Side-chain swaps in a minibinder against a Pirellulaceae N-acetyltransferase domain

The target was an N-acetyltransferase domain-containing protein from Pirellulaceae.

Target sequence: MKIRLLEIGPDLEIGTLSTDAPYLLADVVRASTELYSTVAAIRPWVCYLAEEDGSICGTCGFKGPPSNGKAEIAYFTFPGNESRGIATEMGRSLVEIATRADDSVQVFAQTLPSRNASHRVLEKLGFRPSVTIHHPDDGEVLEWLYSPV

Starting binder sequence: MEYRVRKDGQEYLIKVSKEEGRVRVYRIDGGRLELVFSKRSKKSTKFLLVSAFRFLFKKNPAKFLRYLFLYN

This is the structural model for those sequences.
């Protein structure tokens, strides 16, 4: 399986992209663009679309450039593309991007605390659970630190 | 499947029924449930959940994206 990450930025031509979830593609690009207005869009610490076989199948990226020595990753597989290892490949690609850009940065992710598919993805990638954080609107989330052995 | 989310200090319950192919979103107010959104589709349960997030967070793209990531 090979995926290609396409940067979400000013040069992205949404109309040239193929996906079986066009409704979601537009919303994701708009939301990522709004994130950039809140945090600096500094390459490679940006948002991406994941493409497999010419079709956009997910989105992933960084929640901003490194801050206090840490960078958060996130990923989402578009509906209909589950259980194909796409989330794992997106997470692997982001860790590789982060490490190549600055190997002193602590990569982390956040999930719901209850066991779910994201937990398995993060475990496969070498993340380990760390702390539970309380967010006023999200309730409790579990933070995972990239800690390869 | 049931999911609790918060929006603007309000708590919501999202119920996804694979058997019906339907998602329902309720606002929770003092223990009462008020239905505010329902959609039926033959697509996956993930599609139904995403539809609920699109309804709830249509005016808040940052929250929409955050919840996609959390509920992935």
């Amino acid at each position: 399986m090979k995926i290609r990450l396409l940067e979400i930025g000013p040069d992205l031509e949404i109309g040239t992209l193929s996906t079986d979830a066009p409704y979601l593609l537009a919303d994701v690009v708009r939301a990522s663009t709004e994130l950039y207005s809140t945090v600096a869009a500094i390459r490679p610490w940006v948002c991406y679309l994941a493409e497999e076989d010419g079709s956009i199948c997910g989105t992933c990226g960084f929640k901003g450039p490194p801050s206090n020595g840490k960078a958060e990753i996130a990923y989402f597989t578009f509906p209909g593309n589950e259980s194909r290892g796409i989330a794992t490949e997106m997470g692997r690609s982001l860790v590789e991007i982060a490490t190549r850009a600055d190997d002193s940065v602590q990569v982390f992710a956040q999930t719901l605390p209850s066991r779910n598919a994201s937990h398995r993805v993060l475990e496969k990638l070498g993340f380990r659970p760390s702390v539970t954080i309380h967010h006023p609107d999200d309730g409790e989330v579990l933070e995972w630190l990239y800690s390869p052995v | 499947m049931e999911y609790r989310v918060r929006k603007d200090g309000q708590e919501y319950l999202i119920k996804v029924s694979k058997e019906e192919g339907r998602v329902r979103v309720y606002r929770i107010d003092g223990g009462r449930l008020e239905l505010v959104f329902s959609k039926r589709s033959k697509k996956s349960t993930k599609f139904l959940l995403v539809s609920a997030f699109r309804f709830l967070f249509k005016k808040n793209p940052a929250k929409f994206l955050r919840y996609l990531f959390l509920y992935n």

All structures were computed, and every effect on binding is an estimate from them, untested by experiment.

The first design made the swaps Val50Ile, Leu65Gln and Asn72Lys in the starting binder, and predicted affinity fell sharply. Ile50 and Gln65 added contacts with target Pro79 and Ser32, respectively. Lys72 reached the backbone of target Gln110 but gave up hydrogen bonds to target Tyr75 and Ser118, a loss that may have outweighed the gains.

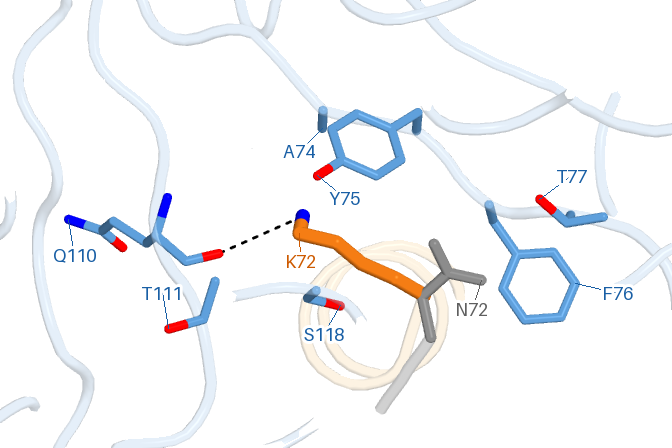
Asn72Lys near target Tyr75, Thr77, Gln110 and Ser118, with the old side chain gray, the new one orange and target residues blue. In every panel, a dashed line is a polar contact in that particular model; the text follows the consensus of the predictions, so the two can differ.

Arg6Glu, Phe64Asn and Leu68Tyr together were predicted to be strongly deleterious. In the binder's second helix, Phe64 had rested against target Leu24 and Asp27, whereas the small, polar asparagine found no lasting partner. Tyr68 reached both of those residues, apparently without making up for the missing ring.

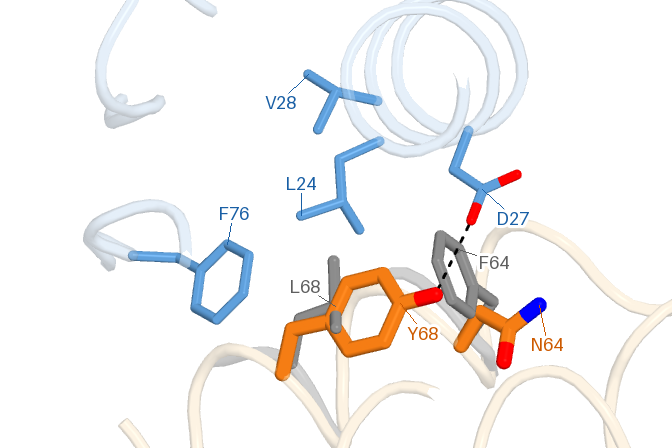
Leu68Tyr and Phe64Asn with target Leu24, Asp27 and Phe76.

With Ala62Lys, Arg66Asn and Asn72Leu, predicted affinity fell. Lys62 gained contacts along the target helix at Glu34, Leu35 and Thr38. However, Asn66 replaced a salt bridge to target Asp138 with hydrogen bonding, and Leu72 kept only a contact with target Phe76, leaving the binder's terminal residue without its hydrogen bonds.

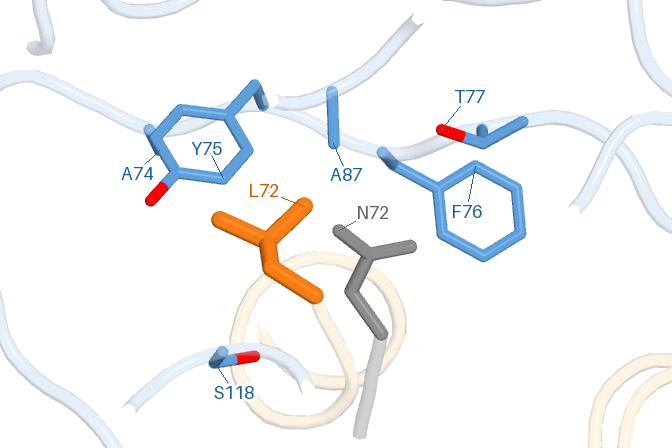
Asn72Leu beside target Tyr75, Phe76, Thr77 and Ser118.

The design with Phe47Met and Asn72Gln was inferior by the score. Gln72 preserved the hydrogen bonds to the target backbone at Tyr75 and Thr77, though not the one to target Ser118. In the binder's first helix, both Met47 and Arg54 lost contact with target Tyr23, suggesting that a ring at 47 suited that patch better.

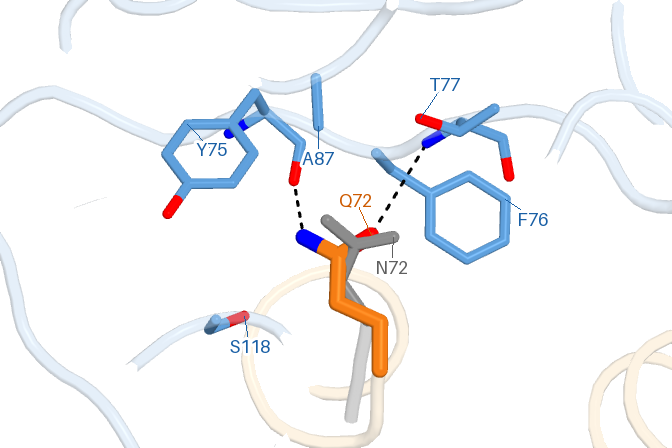
Asn72Gln beside target Tyr75, Phe76 and Thr77.

Phe64Ala with Leu70Ala was predicted to be highly deleterious. Phe64 had covered target Leu24 and Asp27, and Leu70 had lain against target Thr111, Asp138 and Val141. The variant could not be placed reliably on the target, plausibly because two separate hydrophobic anchors were cut back at once.

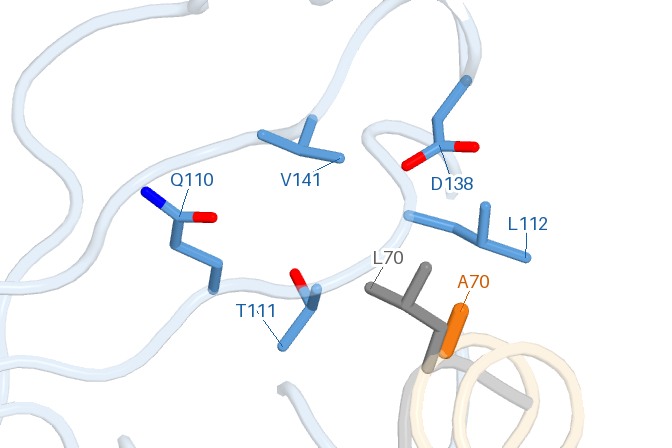
Leu70Ala with target Thr111, Asp138 and Val141.

Lys46Ala and Lys58Gln lowered predicted affinity, leaving the starting binder as the current lead. Lys46 had stretched across target Phe76, Pro79 and Glu82 and hydrogen-bonded to the target backbone at Thr77, while alanine retained only the proline contact. Lys58 had merely grazed target Arg30, so position 46 was the likelier cause.

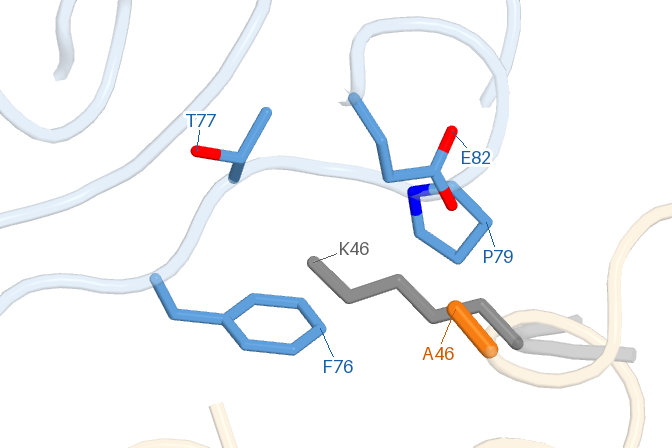
Lys46Ala with target Phe76, Thr77, Pro79 and Glu82.

Arg6Glu, Ser51Gln and Ala62Val raised predicted affinity, and all three were carried forward in the current lead. Gln51 hydrogen-bonded to target Tyr23, where serine had lacked a stable partner. Val62 settled against target Glu34 and Leu35, extending alanine's faint contact. Either gain could have offset losses elsewhere, including the salt bridge from binder Lys63 to target Asp137. Glu6 made no persistent contact.

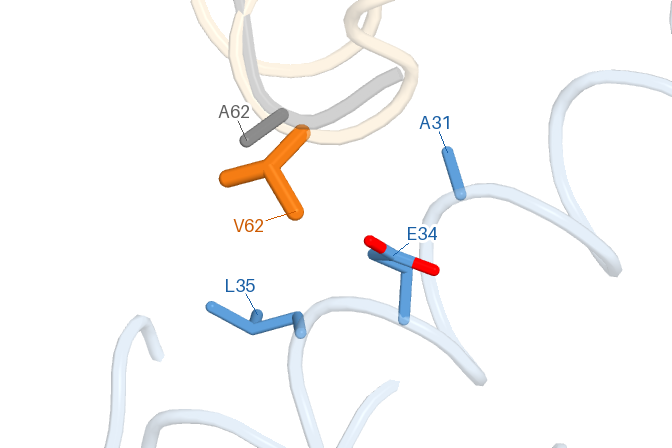
Ala62Val with target Ala31, Glu34 and Leu35.

Ser44Thr, Leu68Ile and Phe69Leu gave a design inferior to the current lead by the score. Thr44 stayed peripheral, and Ile68 still met target Phe76. Phe69 had spanned target Thr59, Lys63, Ala74, Tyr75 and Phe76, but leucine reached only Ala74 and Tyr75 and was probably too small for this stretch of sheet.

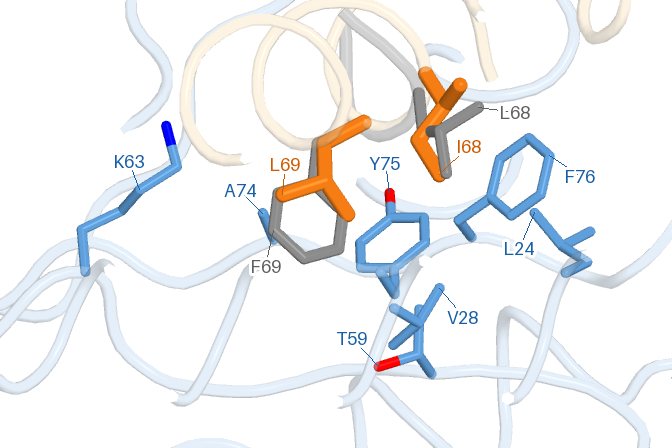
Phe69Leu and Leu68Ile with target Thr59, Lys63, Ala74, Tyr75 and Phe76.

After Lys46Val and Leu68Val, predicted affinity fell steeply. Both valines still touched target Phe76, but position 46 lost target Glu82, and neither it nor binder Asn72 kept a hydrogen bond to the target backbone at Thr77. Valine lacks lysine's reach and amino group, although shortening Leu68 may also have mattered.

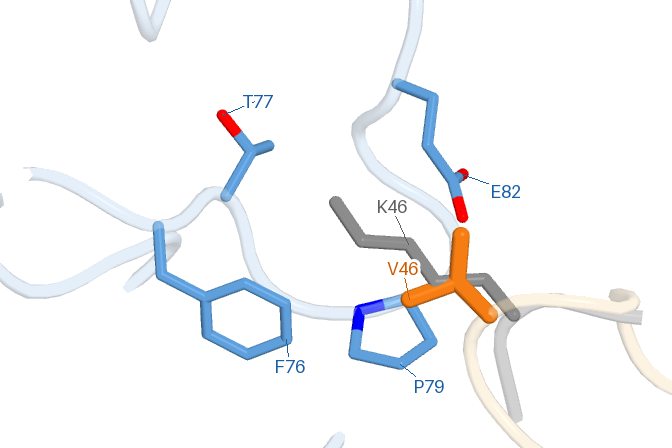
Lys46Val with target Phe76, Thr77, Pro79 and Glu82.

The combination of Lys46Arg, Pro61Gly and Phe69Leu was predicted to be deleterious. Arg46 kept lysine's contacts and added a salt bridge to target Glu82. Gly61 traded proline's contact with target Ala31 for a backbone hydrogen bond to target Glu34, and Leu69 again covered less of the sheet. The lost packing, or a more flexible helix start, may have dominated.

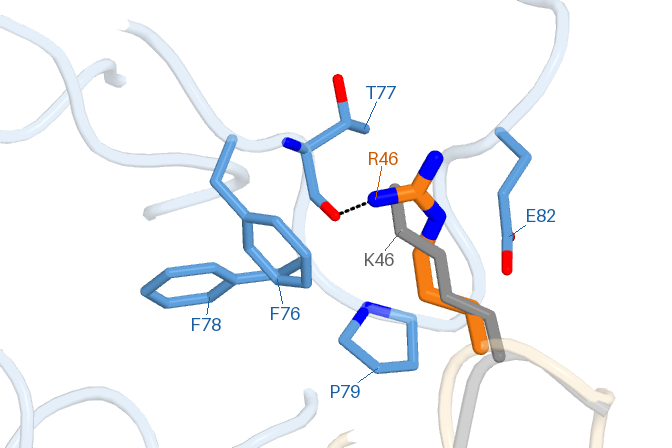
Lys46Arg with target Phe76, Thr77, Pro79 and Glu82.

The pairing of Leu56Val and Arg66Phe was predicted to be beneficial, and both swaps joined the current lead. Arg66 had touched target Asp137 and Asp138, forming a salt bridge with the former. Phe66 instead lay against target Leu35 and Lys63. Position 56 had no stable target contact before or after, so the gain more likely came from nonpolar packing at 66 and removal of a positive charge near target Lys63.

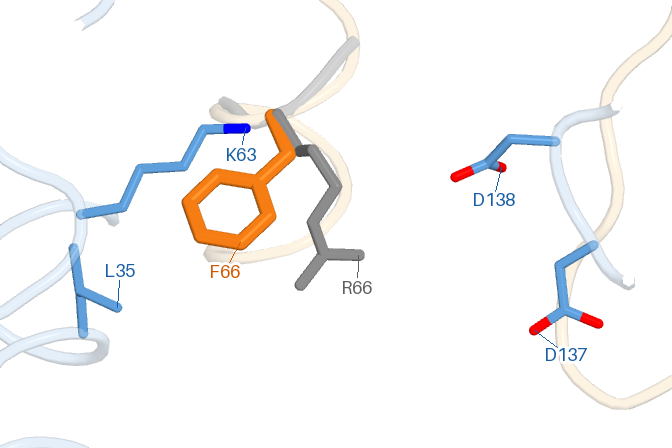
Arg66Phe with target Leu35, Lys63, Asp137 and Asp138.

Tyr67Phe and Leu68Phe produced a design far inferior by the score. Removing the Tyr67 hydroxyl cost the hydrogen bond to target Asp138. Phe68 kept target Phe76 and added target Leu24, but binder Phe69 lost target Thr59 and binder Asn72 lost its bond to target Ser118. The bulkier ring may have displaced its neighbors.

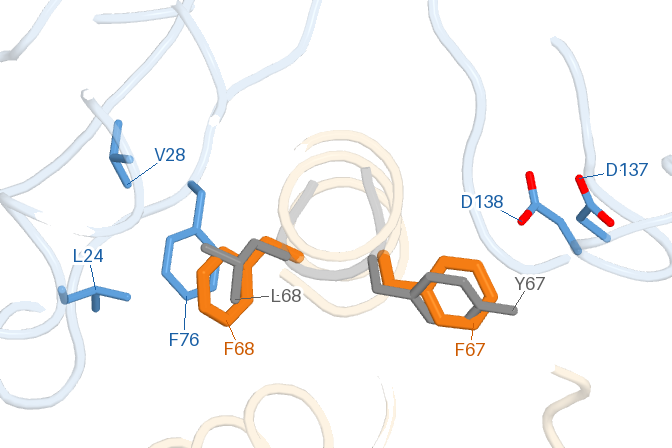
Leu68Phe and Tyr67Phe with target Leu24, Phe76 and Asp138.

With Lys46Arg, Val62Leu and Tyr67Arg, predicted affinity dropped. Arg46 and Leu62 reproduced their predecessors' contacts, and Arg67 turned a hydrogen bond with target Asp138 into a salt bridge. Those contacts did not explain the decline, though binder Phe66 lost target Leu35 and binder Asn72 again lost its bond to target Ser118.

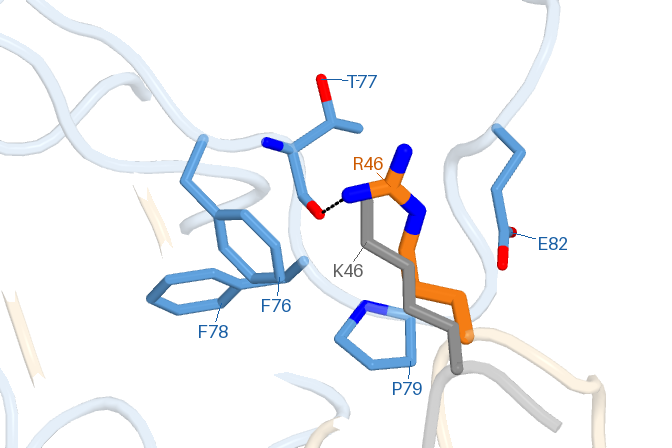
Lys46Arg beside target Phe76, Thr77, Pro79 and Glu82.

Leu68Gly plus Tyr71Phe was predicted to be severely deleterious. Leu68 had leaned on target Phe76 and Tyr71 on target Leu112, but no dependable binding geometry emerged for the variant. Glycine removes a side chain and tends to destabilize helices, making it the stronger suspect, although the swaps were not separated.

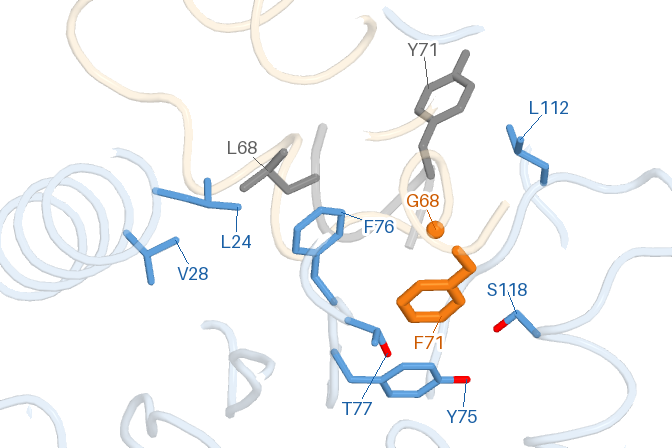
Tyr71Phe and Leu68Gly, overlaid on the current lead's pose, with target Phe76 and Leu112.

Phe47Met, Val50Leu and Phe64Tyr brought a large fall in predicted affinity. Leu50 firmed up valine's glancing contacts with target Leu24, Phe76 and Pro79. However, Met47 again lost target Tyr23, and Tyr64 gained a hydrogen bond to target Asp27 while leaving target Leu24. The original phenylalanines seemed to fit these surfaces better.

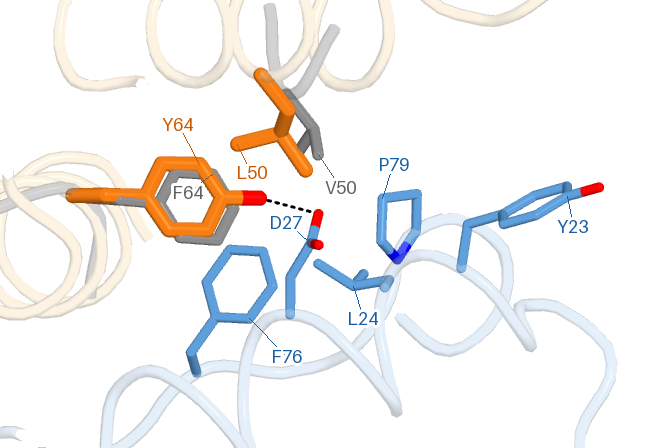
Val50Leu and Phe64Tyr with target Leu24, Asp27, Phe76 and Pro79.

The design carrying Phe66Arg and Phe69Tyr was inferior by the score. Arg66 formed a salt bridge with target Asp138 and a hydrogen bond to target His135, but abandoned target Leu35 and put positive charge beside target Lys63. Tyr69 kept all of phenylalanine's partners, which pointed toward position 66 without excluding a cost from the added hydroxyl.

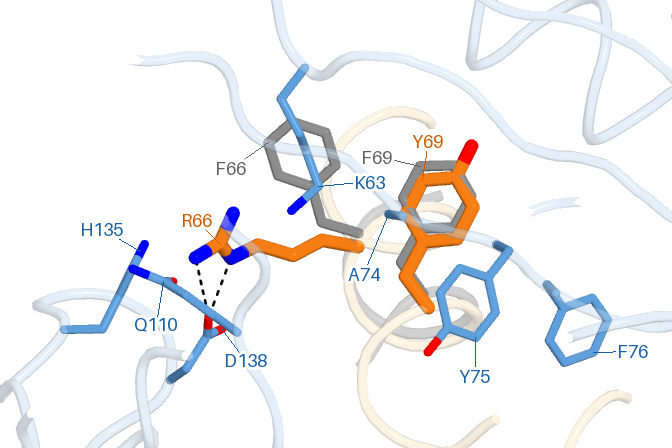
Phe69Tyr and Phe66Arg with target Lys63, Tyr75, His135 and Asp138.

Phe64Met, Tyr67Arg and Phe69His were together predicted to be strongly deleterious. Met64 lost target Leu24, and His69 lost target Thr59 and Phe76 while hydrogen-bonding to the target backbone at Tyr75. The salt bridge from Arg67 to target Asp138 apparently could not repay the reduced aromatic packing.

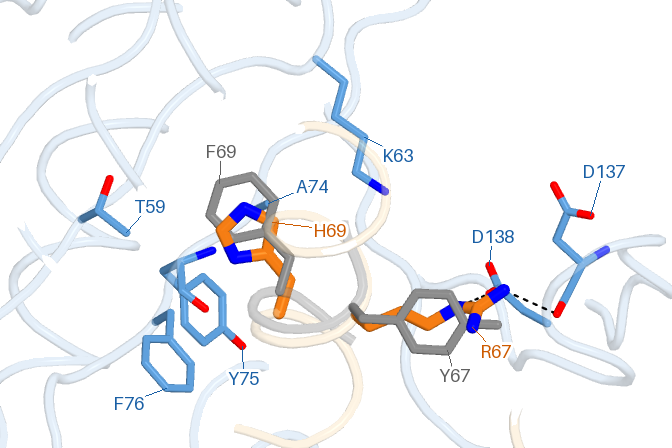
Phe69His and Tyr67Arg with target Thr59, Tyr75, Phe76 and Asp138.

The best design overall carried Arg6Glu, Ser51Gln, Leu56Val, Ala62Val and Arg66Phe. It was superior to the start by the score, and its interface was modeled with confidence.

Final binder sequence: MEYRVEKDGQEYLIKVSKEEGRVRVYRIDGGRLELVFSKRSKKSTKFLLVQAFRFVFKKNPVKFLFYLFLYN

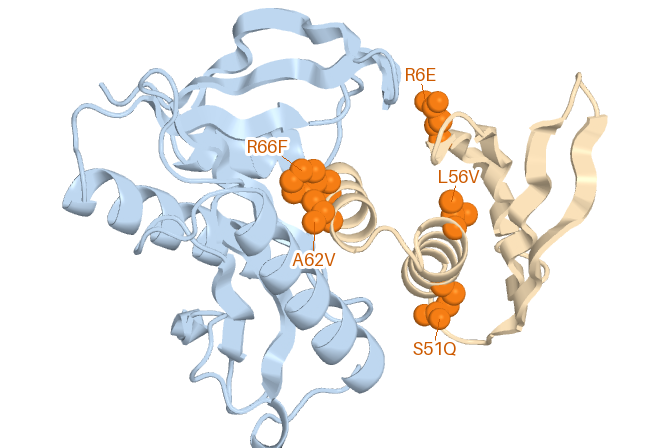
The final complex, with the target pale blue, the binder pale orange and side chains that differ from the start as orange spheres.

The predictions favored a largely hydrophobic second helix on the binder: Phe64 against target Leu24 and Asp27, a medium-sized Leu68 on target Phe76, Phe69 across the target sheet, and Leu70 and Tyr71 by target Leu112. The improved designs added Val62 and Phe66 around target Leu35. In the first helix, the preferred residues were a long, positive Lys46 reaching target Thr77 and Glu82, an aromatic Phe47 and a hydrogen-bonding Gln51 at target Tyr23, with the unvaried Arg54 paired to target Asp27. Tyr67 and Asn72 supplied polar links to target Asp138 and Ser118, respectively.

Because swaps always came in groups, these preferences remained inferences. The predictions disfavored shortening binder Lys46, replacing the phenylalanines at 47, 64 or 69, resizing Leu68, returning arginine to 66, and exchanging Tyr67 or Asn72. A new hydrogen bond or salt bridge generally did not compensate for lost aromatic packing.